The target here is an antitoxin SocA-like Panacea domain-containing protein from Actinomycetota, and the binder is a nanobody of 123 residues. Every structure and every binding effect described below is computed by a model; none of it is an experimental finding. Residues are numbered sequentially along each chain as shown, not by an antibody scheme.

Target sequence: MSAPPVRLEELILYVSRRMAADRHVGAGRIKLAKLLWRIDFTAYWKLGRPVSEATYTADRLGPVPAQEMMATRDLEAAGRFEWENDWARRRAPIARDEPRMEMFTVEERALIDDVIERHRNENAAQMVEDAHLFPGWVHAWRDGQGRGVEIPYESVFWDRRTEPTAAELRHARRLADEFAHLL

Starting nanobody: QVQLVESGGGLVQAGGSLRLSCAASESISSFFFMGWFRQAPGPEREFVATINLEDSSTYYRNSVKGRFTISRDNAKNTVYLQMNNMKPEDTAVYYCAAADPSDEGYGFGINYWGQGTQVTVSS

The two are predicted to dock like this:
């Protein structure tokens, strides 16, 4: 298994630090993955390239970076990151070192900051609901049969949905109910 | 209802040039970006070039950098794709696309597509 991209590692540190500093609602493992997905796919949509160079795969709670687990383990081993329970008993991502943001361009950093600020007050369940409407995830997930299937970055250019189908709404409500029991 | 109409497609020999035009039915300044996509035989349209209509920044697929140039003319509500040093692999139907400035839901995607114009590059 190849090493995680360095850009992904530094992005994880930056987003984790910002979630804590900005007092993000629901700042835990699930929200970290959703912010990474939004950053990378918005960057592909706006700039024609992702920020982190991660590959994304379908998970039950939406798109996730395939390399996230390895990246956080490597950062923990280096003393730069840790998982700890917060007062809400979720696993919180804690940056223990300064992210090396000089590898990102001015445009990339502006985009990263905009995504982080826009979602400051959205909890993980709200972000998962939006991710479940994303056609790239819906196609890859295949109603539970596509766990781990790659979500191509070019799926940001598929038609933007304005309304979910009735079946998608029922699916999203079932997942929201399950997600609420986990919170 | 927004309409996008492409023109300028056709047959060209390898090494040649074409310019595509995309005329919009409303001011192009109302969009977040416009861009060009292409579909060769195969399942999906691929990104070619986009222009941000707020700040005029441009982005290109790596395989067309240095050969293709996207530009705009606000007075004519038109976006252009200048395609130089064309290669047989550039053969495709080229589509104009536009995206509204939207941050609701998942926050990206294409809102409007043109009907497409065929570009064929002969060897």
């Amino acid at each position: 298994m190849s090493a995680p991209p360095v850009r992904l590692e530094e992005l994880i540190l930056y987003v984790s630090r910002r979630m804590a500093a900005d007092r993000h609602v629901g700042a835990g493992r699930i929200k970290l993955a959703k912010l990474l997905w939004r950053i990378d796919f918005t960057a592909y949509w706006k700039l024609g390239r992702p920020v982190s160079e991660a590959t994304y795969t379908a998970d039950r709670l939406g798109p996730v970076p395939a390399q996230e687990m390895m990246a956080t383990r490597d950062l923990e081993a280096a003393g730069r990151f840790e998982w700890e329970n917060d007062w809400a008993r979720r696993r919180a991502p804690i940056a223990r070192d300064e992210p090396r943001m000089e590898m990102f361009t001015v445009e990339e950093r502006a985009l990263i900051d905009d995504v982080i600020e826009r979602h400051r007050n959205e909890n993980a369940a709200q972000m998962v609901e939006d991710a479940h409407l994303f056609p790239g995830w819906v196609h890859a997930w295949r109603d539970g049969q596509g766990r781990g299937v790659e979500i191509p970055y070019e799926s940001v250019f598929w038609d933007r949905r304005t309304e979910p189908t009735a079946a998608e709404l029922r699916h999203a409500r079932r997942l929201a109910d399950e997600f609420a029991h986990l919170l | 209802q927004v309409q996008l109409v492409e023109s300028g497609g056709g047959l060209v020999q390898a090494g040649g040039s074409l310019r595509l035009s995309c005329a919009a039915s409303e001011s192009i300044s109302s969009f977040f970006f416009m861009g060009w996509f292409r579909q060769a035989p195969g399942p999906e349209r691929e990104f070619v070039a986009t222009i941000n209509l707020e700040d005029s920044s441009t982005y290109y697929r790596n395989s067309v950098k240095g050969r293709f140039t996207i530009s705009r003319d606000n007075a004519k509500n038109t976006v252009y794709l200048q395609m130089n040093n064309m290669k047989p692999e550039d053969t495709a139907v080229y589509y104009c696309a536009a995206a509204d400035p939207s941050d609701e839901g998942y926050g990206f995607g294409i809102n409007y597509w043109g009907q497409g114009t065929q570009v064929t590059v002969s060897s």

In its modelled pose, the starting design sits on a largely helical surface of the target, with an aromatic patch around Trp37, Phe41 and Trp45 and a second greasy area at Phe157. The long CDR3 does most of the work. Its Tyr106 packs on target residues Trp37, Leu133, Phe134, Pro135 and Arg160, while Phe108 packs on Trp37, Phe41, Trp45, Phe134 and Val156. Ile110 rests on Phe157, and the CDR3 backbone adds several hydrogen bonds. From CDR1, Phe32 and Phe33 cover Trp45, with Phe32 also reaching Lys46. Tyr59 in CDR2 packs on Lys46 and Leu47, and the framework residues Phe37 and Phe47 press against Phe157. Charge plays a part at the edges: the binder's Arg61 pairs with Glu154, and its Asp103 pairs with Arg118.

The first candidate carries the mutation A99D, at the start of CDR3. In the starting design, Ala99 is a small side chain packing on target Trp45. The binding call from the model is greatly improved relative to the starting design, so A99D is carried forward. Asp99 still packs on Trp45 and now forms a salt bridge with target Lys46. The whole pose also shifts, so the new ion pair is a likely contributor rather than a complete explanation.

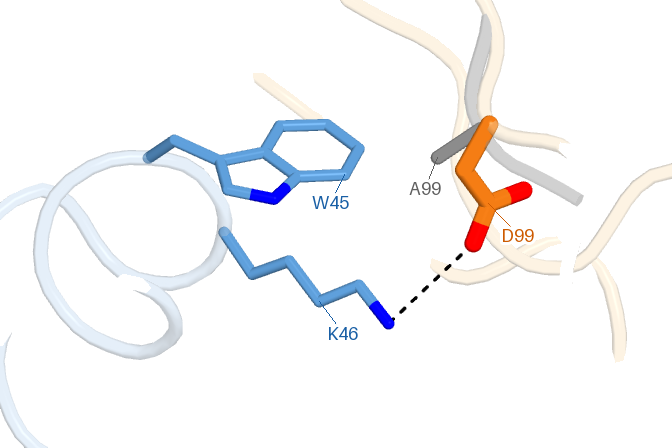
Close-up of A99D with the old binder laid onto the new pose, showing the old side chain in gray, the new one in orange, and target residues Trp45 and Lys46 in blue. The close-ups each come from a single predicted structure, whose polar contacts are dashed; only those that persist from model to model count as bonds in the text.

The next candidate adds Y106R in CDR3. In the best design so far, Tyr106 packs on target residues Asp130, Leu133, Arg160 and Pro164. For binding to the target, Y106R is predicted to be very harmful, and the best design stays as it was. The model gives no reliable pose for this candidate, so there are no new contacts to interpret. One plausible reason is that a charged, flexible arginine is a poor substitute for an aromatic ring against Leu133 and Pro164.

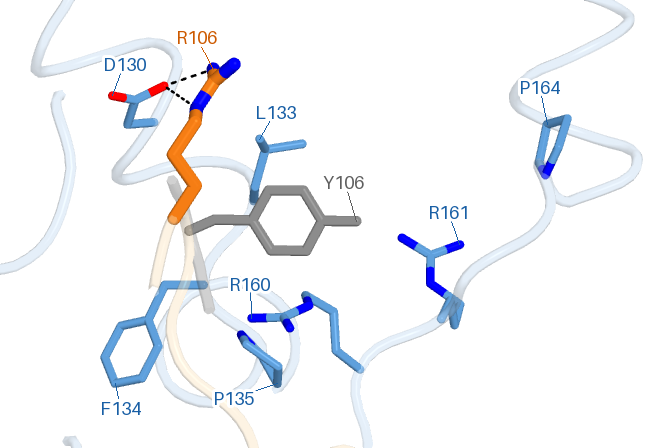
Close-up of Y106R with target residues Asp130, Leu133, Phe134, Pro135, Arg160, Arg161 and Pro164.

In CDR1, the candidate F32D replaces a phenylalanine that, since the pose shifted, only grazes target Lys46. When binding is evaluated for F32D, the mutation is predicted to help, and it joins A99D in the best design so far. Asp32 makes no more than slight contact with target Arg118. The contacts therefore don't really explain the gain, though a negative charge near an arginine is at least compatible with it.

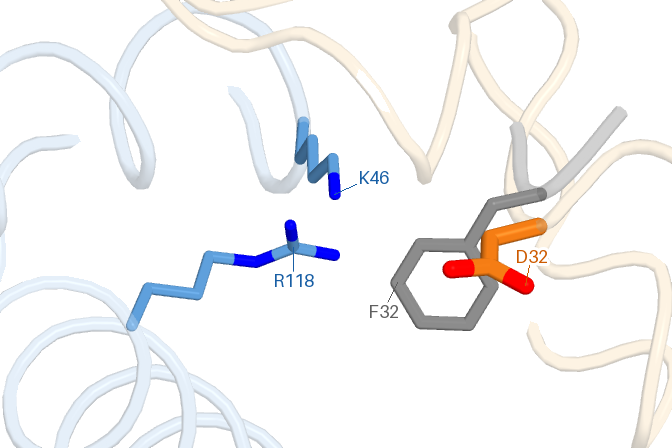
Close-up of F32D with target residues Lys46 and Arg118.

I110F enlarges a side chain near the end of CDR3. Ile110 packs on target Trp45 and Phe157, and its backbone hydrogen-bonds to Arg160. Compared with the best design so far, I110F is predicted to reduce affinity for the target by a large margin, and it is dropped. No trustworthy pose comes back, so the cause can't be read directly. Phenylalanine is bulkier than isoleucine, and the space here may not accommodate it.

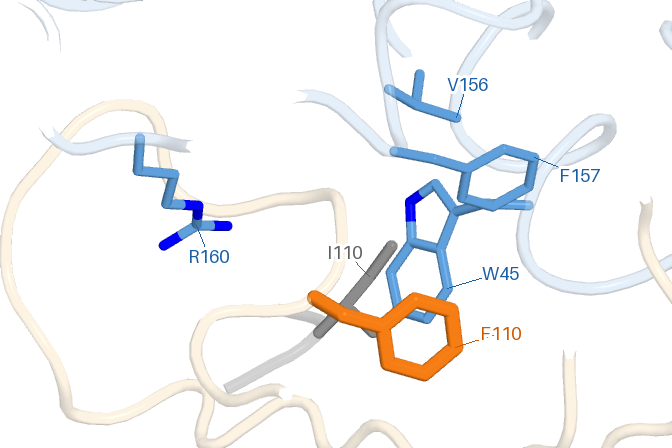
Close-up of I110F with target residues Trp45, Val156, Phe157 and Arg160.

G107A adds a single methyl group between the two large CDR3 aromatics, at a glycine that has only marginal contact with target Arg160. The predicted outcome of G107A is a complex about as stable as before, so the best design is kept. Ala107 now packs on Arg160, while the binder's Glu104 no longer packs on Arg38. The small gain and the small loss may simply offset each other.

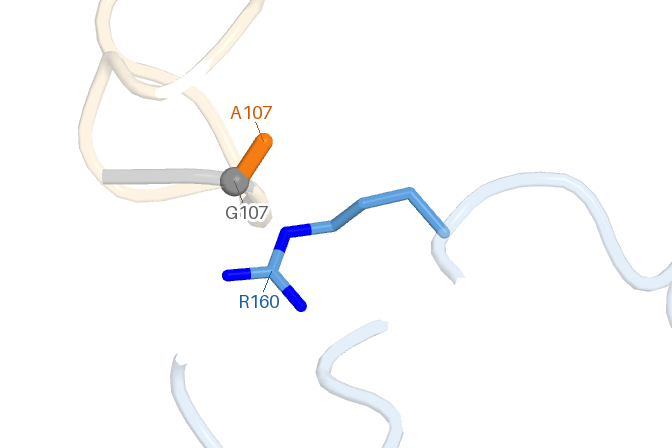
Close-up of G107A with target residue Arg160.

Y106R comes up again, this time with F32D also in place. Tyr106 now packs on target residues Asp130, Leu133 and Pro164. Set against the best design so far, the candidate is predicted to be worse, and it is not kept. This time there is a pose to examine: Arg106 only skims Arg38, Asp130 and Arg160, and Glu104 loses both its packing on Arg38 and its hydrogen bond to His119. Losing the aromatic packing is a likely reason, and placing a positive charge near two target arginines can't be expected to help.

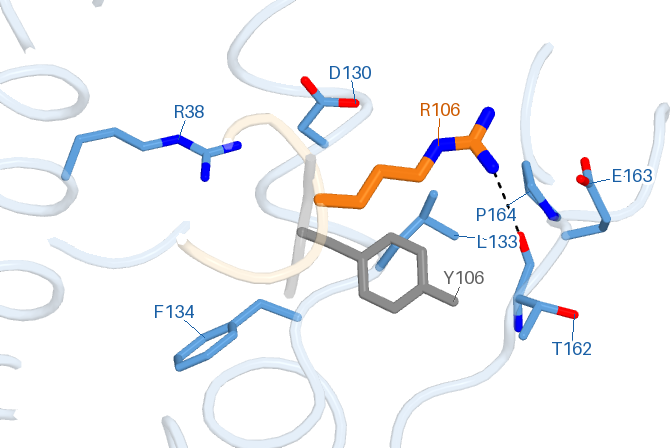
Close-up of Y106R, now alongside F32D, with target residues Arg38, Asp130, Leu133, Phe134, Thr162, Glu163 and Pro164.

D99L tests the position changed in the first candidate. Asp99 packs on target Trp45 and holds the salt bridge with Lys46. The binding call from the model is much weakened relative to the best design so far, which remains in place. Leu99 still packs on both Trp45 and Lys46, so contact is not what goes missing; the charge is. Asp32 picks up a salt bridge with Lys46 in this pose, yet that doesn't make up the difference. The likely inference is that a negative charge at position 99 itself matters.

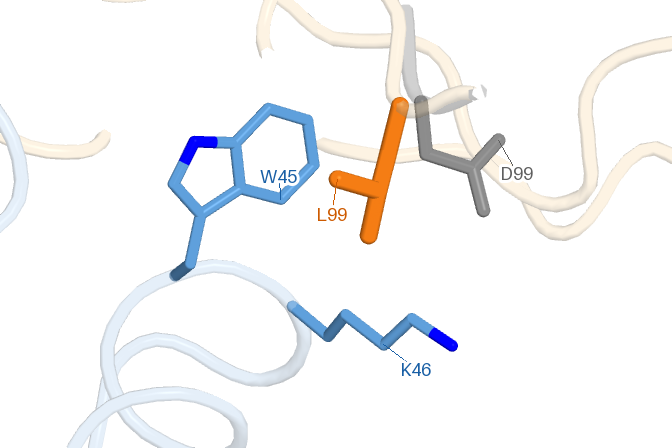
Close-up of D99L with target residues Trp45 and Lys46.

Y59V trims a CDR2 tyrosine that packs on target residues Leu47 and Glu107. For binding to the target, Y59V is predicted to be harmful, and it is set aside. Val59 keeps Leu47 but no longer reaches Glu107, and the binder's Phe33 also loses its packing on Leu47. Valine is smaller and lacks the ring, which probably leaves this edge of the interface less well covered.

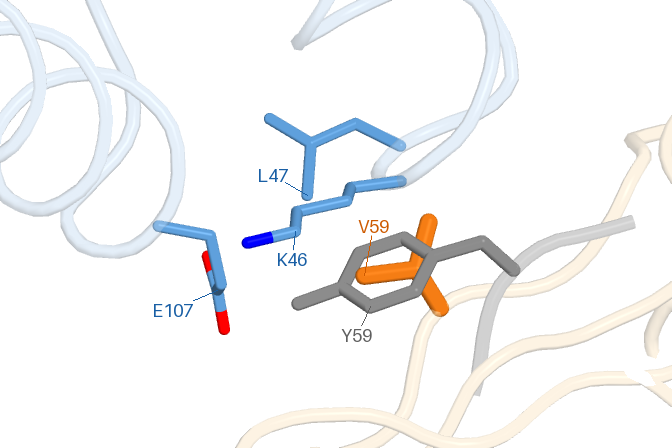
Close-up of Y59V with target residues Lys46, Leu47 and Glu107.

Y59R puts a long, positively charged side chain at the same place, where tyrosine covers Leu47 and Glu107. When binding is evaluated for Y59R, the mutation is predicted to hurt badly, and the best design is unchanged. Arg59 packs on Leu47 but loses Glu107, and it lies close to target Arg49, which has the same charge. That repulsion, added to the loss of the ring, is a reasonable explanation.

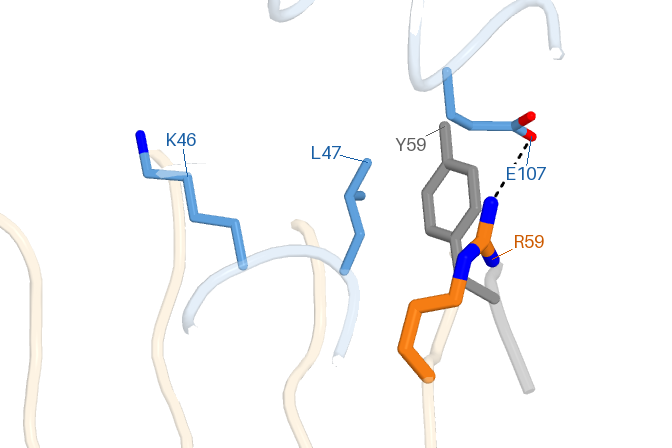
Close-up of Y59R with target residues Lys46, Leu47 and Glu107.

Y106V returns to the CDR3 tyrosine that packs on Asp130, Leu133 and Pro164, now with a small greasy replacement. Compared with the best design so far, Y106V is predicted to reduce affinity for the target, so it goes no further. Val106 packs on Leu133 and Arg160 but gives up Asp130 and Pro164. Hydrophobic character alone does not seem to be enough here; the size of the aromatic ring likely counts too.

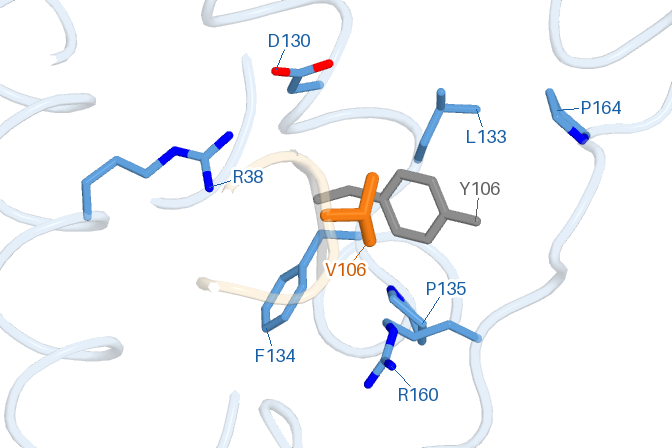
Close-up of Y106V with target residues Arg38, Asp130, Leu133, Phe134, Pro135, Arg160 and Pro164.

F108W swaps one aromatic for a larger one at the centre of CDR3. Phe108 packs on target residues Trp37, Arg38, Phe41, Thr42, Phe134 and Val156, and its backbone hydrogen-bonds to Trp45. The predicted outcome of F108W is a strongly destabilized complex, and the mutation is rejected. The model can't place this candidate dependably, so the reason has to be guessed: a residue surrounded by so many neighbours may have no room for the larger tryptophan.

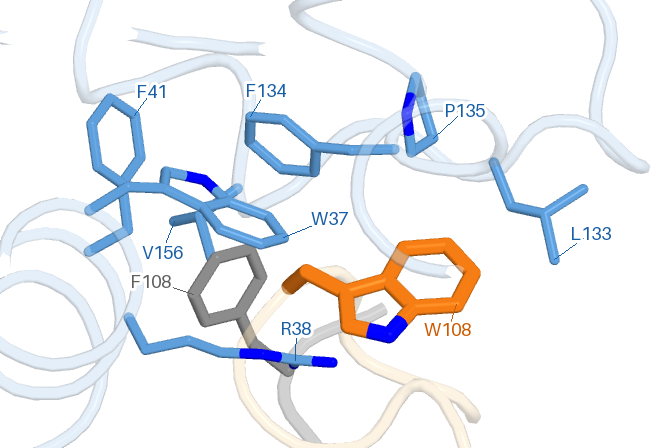
Close-up of F108W with target residues Trp37, Arg38, Phe41, Leu133, Phe134, Pro135 and Val156.

F33I changes the CDR1 phenylalanine that packs on Trp45, Lys46 and Leu47. Set against the best design so far, the candidate is predicted to be far worse, and phenylalanine stays. Ile33 keeps Trp45 and Lys46 but loses Leu47. The listed contacts change less than the size of the drop would suggest; losing an aromatic ring beside Trp45 is a possible reason.

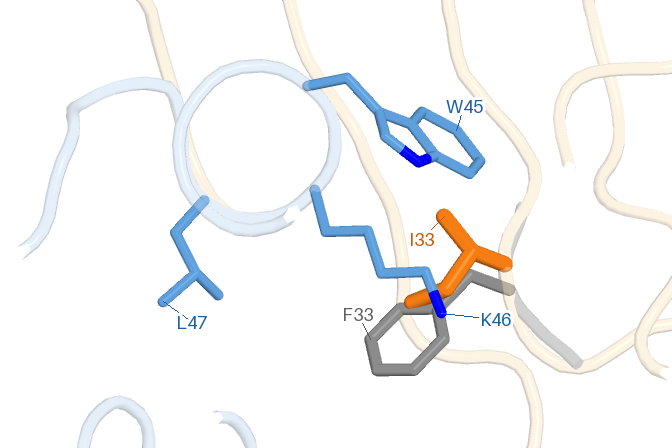
Close-up of F33I with target residues Trp45, Lys46 and Leu47.

G107S offers a small polar side chain at the glycine that lightly touches Arg160. The binding call from the model is essentially unchanged relative to the best design so far, which is retained. Ser107 makes no lasting contact with the target, and Tyr106 stops packing on Asp130. A residue with so little contact to begin with probably has little to lose.

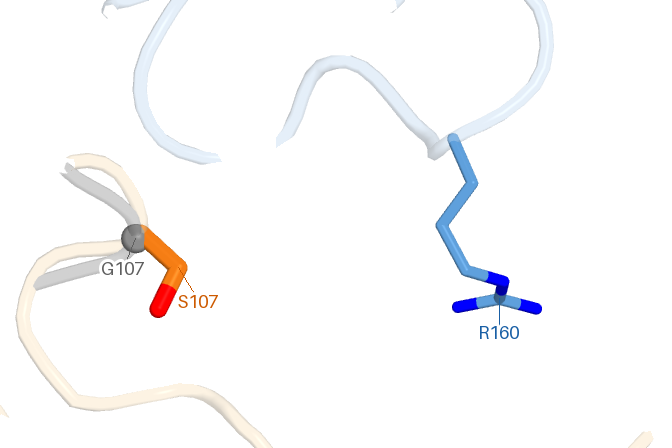
Close-up of G107S with target residue Arg160.

E104N neutralizes a CDR3 glutamate that packs on target Arg38 and hydrogen-bonds to His119. For binding to the target, E104N is predicted to be inconsequential, and the best design is not replaced. Asn104 packs on His119, hydrogen-bonds to Arg118, and makes a backbone hydrogen bond to Arg38. One set of polar contacts appears to stand in for another, so the negative charge seems dispensable here.

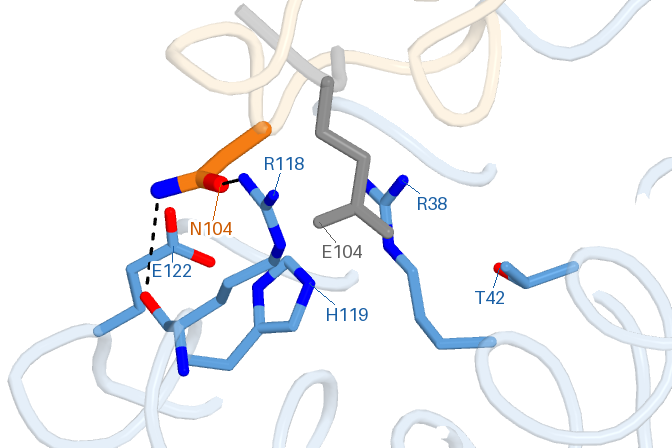
Close-up of E104N with target residues Arg38, Thr42, Arg118, His119 and Glu122.

Y59D places a negative charge where Tyr59 packs on Leu47 and Glu107. When binding is evaluated for Y59D, the mutation is predicted to hurt severely, and tyrosine remains. Asp59 packs on Leu47 and even gains a salt bridge with target Arg49, but contact with Glu107 is gone, as is Phe33's packing on Leu47. The ion pair evidently does not compensate for the missing aromatic side chain.

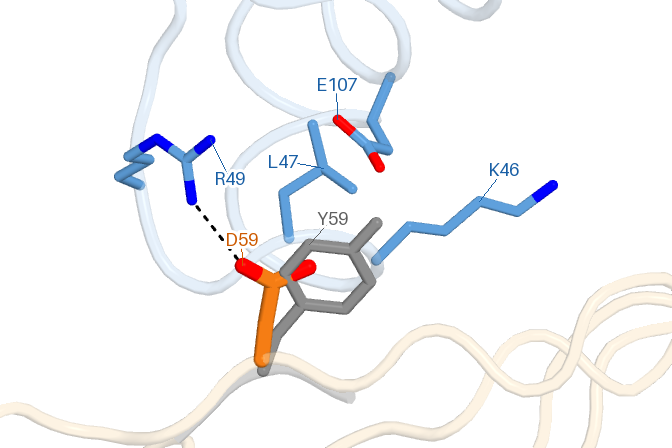
Close-up of Y59D with target residues Lys46, Leu47, Arg49 and Glu107.

Y59T puts a small, uncharged polar residue at this position, again in place of the ring over Leu47 and Glu107. Compared with the best design so far, Y59T is predicted to reduce affinity for the target, and it is not adopted. Thr59 holds on to Leu47 but not Glu107, and Phe33 again loses Leu47. As with valine, the side chain is probably too small to cover the same surface.

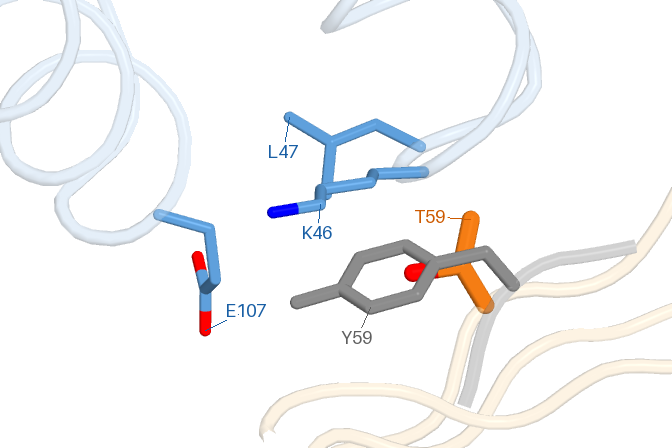
Close-up of Y59T with target residues Lys46, Leu47 and Glu107.

The overall best is the starting nanobody carrying A99D/F32D, predicted to bind far better than the starting design.

Final nanobody: QVQLVESGGGLVQAGGSLRLSCAASESISSFDFMGWFRQAPGPEREFVATINLEDSSTYYRNSVKGRFTISRDNAKNTVYLQMNNMKPEDTAVYYCAADDPSDEGYGFGINYWGQGTQVTVSS

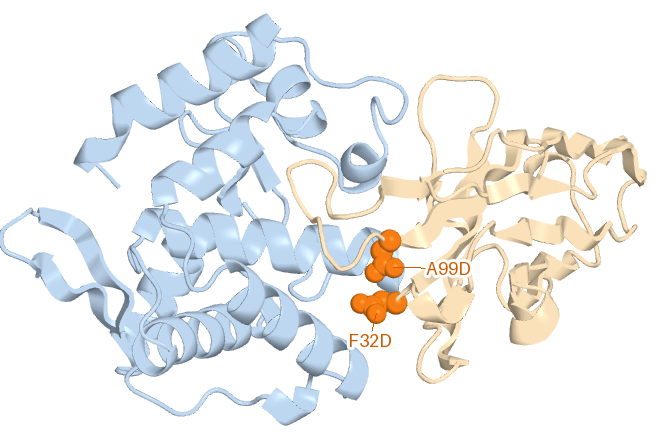
The whole final complex, with the target in pale blue, the binder in pale orange, and the side chains that differ from the start as orange spheres.

What the predictions favor for this target is an aromatic core with a well-placed negative charge beside it. Position 99 wants aspartate, next to Trp45 and Lys46: both alanine and leucine rank far below it, even though leucine keeps the packing. Aspartate also does better than phenylalanine at position 32, but its contacts are too slight to say why. Position 59 wants tyrosine against Leu47 and Glu107. Small replacements weaken it, and charged ones of either sign do more damage. Position 106 also wants tyrosine, over Asp130, Leu133 and Pro164, since neither arginine nor valine replaces it. Phenylalanine is preferred at 33, over isoleucine, and at 108, over tryptophan, while isoleucine at 110 should not be enlarged to phenylalanine. Positions 104 and 107 tolerate the few changes tried, which makes them better places to vary than the core. The framework residues Phe37 and Phe47 also pack on Trp45 and Phe157, but no mutation tests them. The main things to avoid are shrinking or charging the aromatic contacts, adding bulk at 108 or 110, and losing the negative charge that faces Lys46.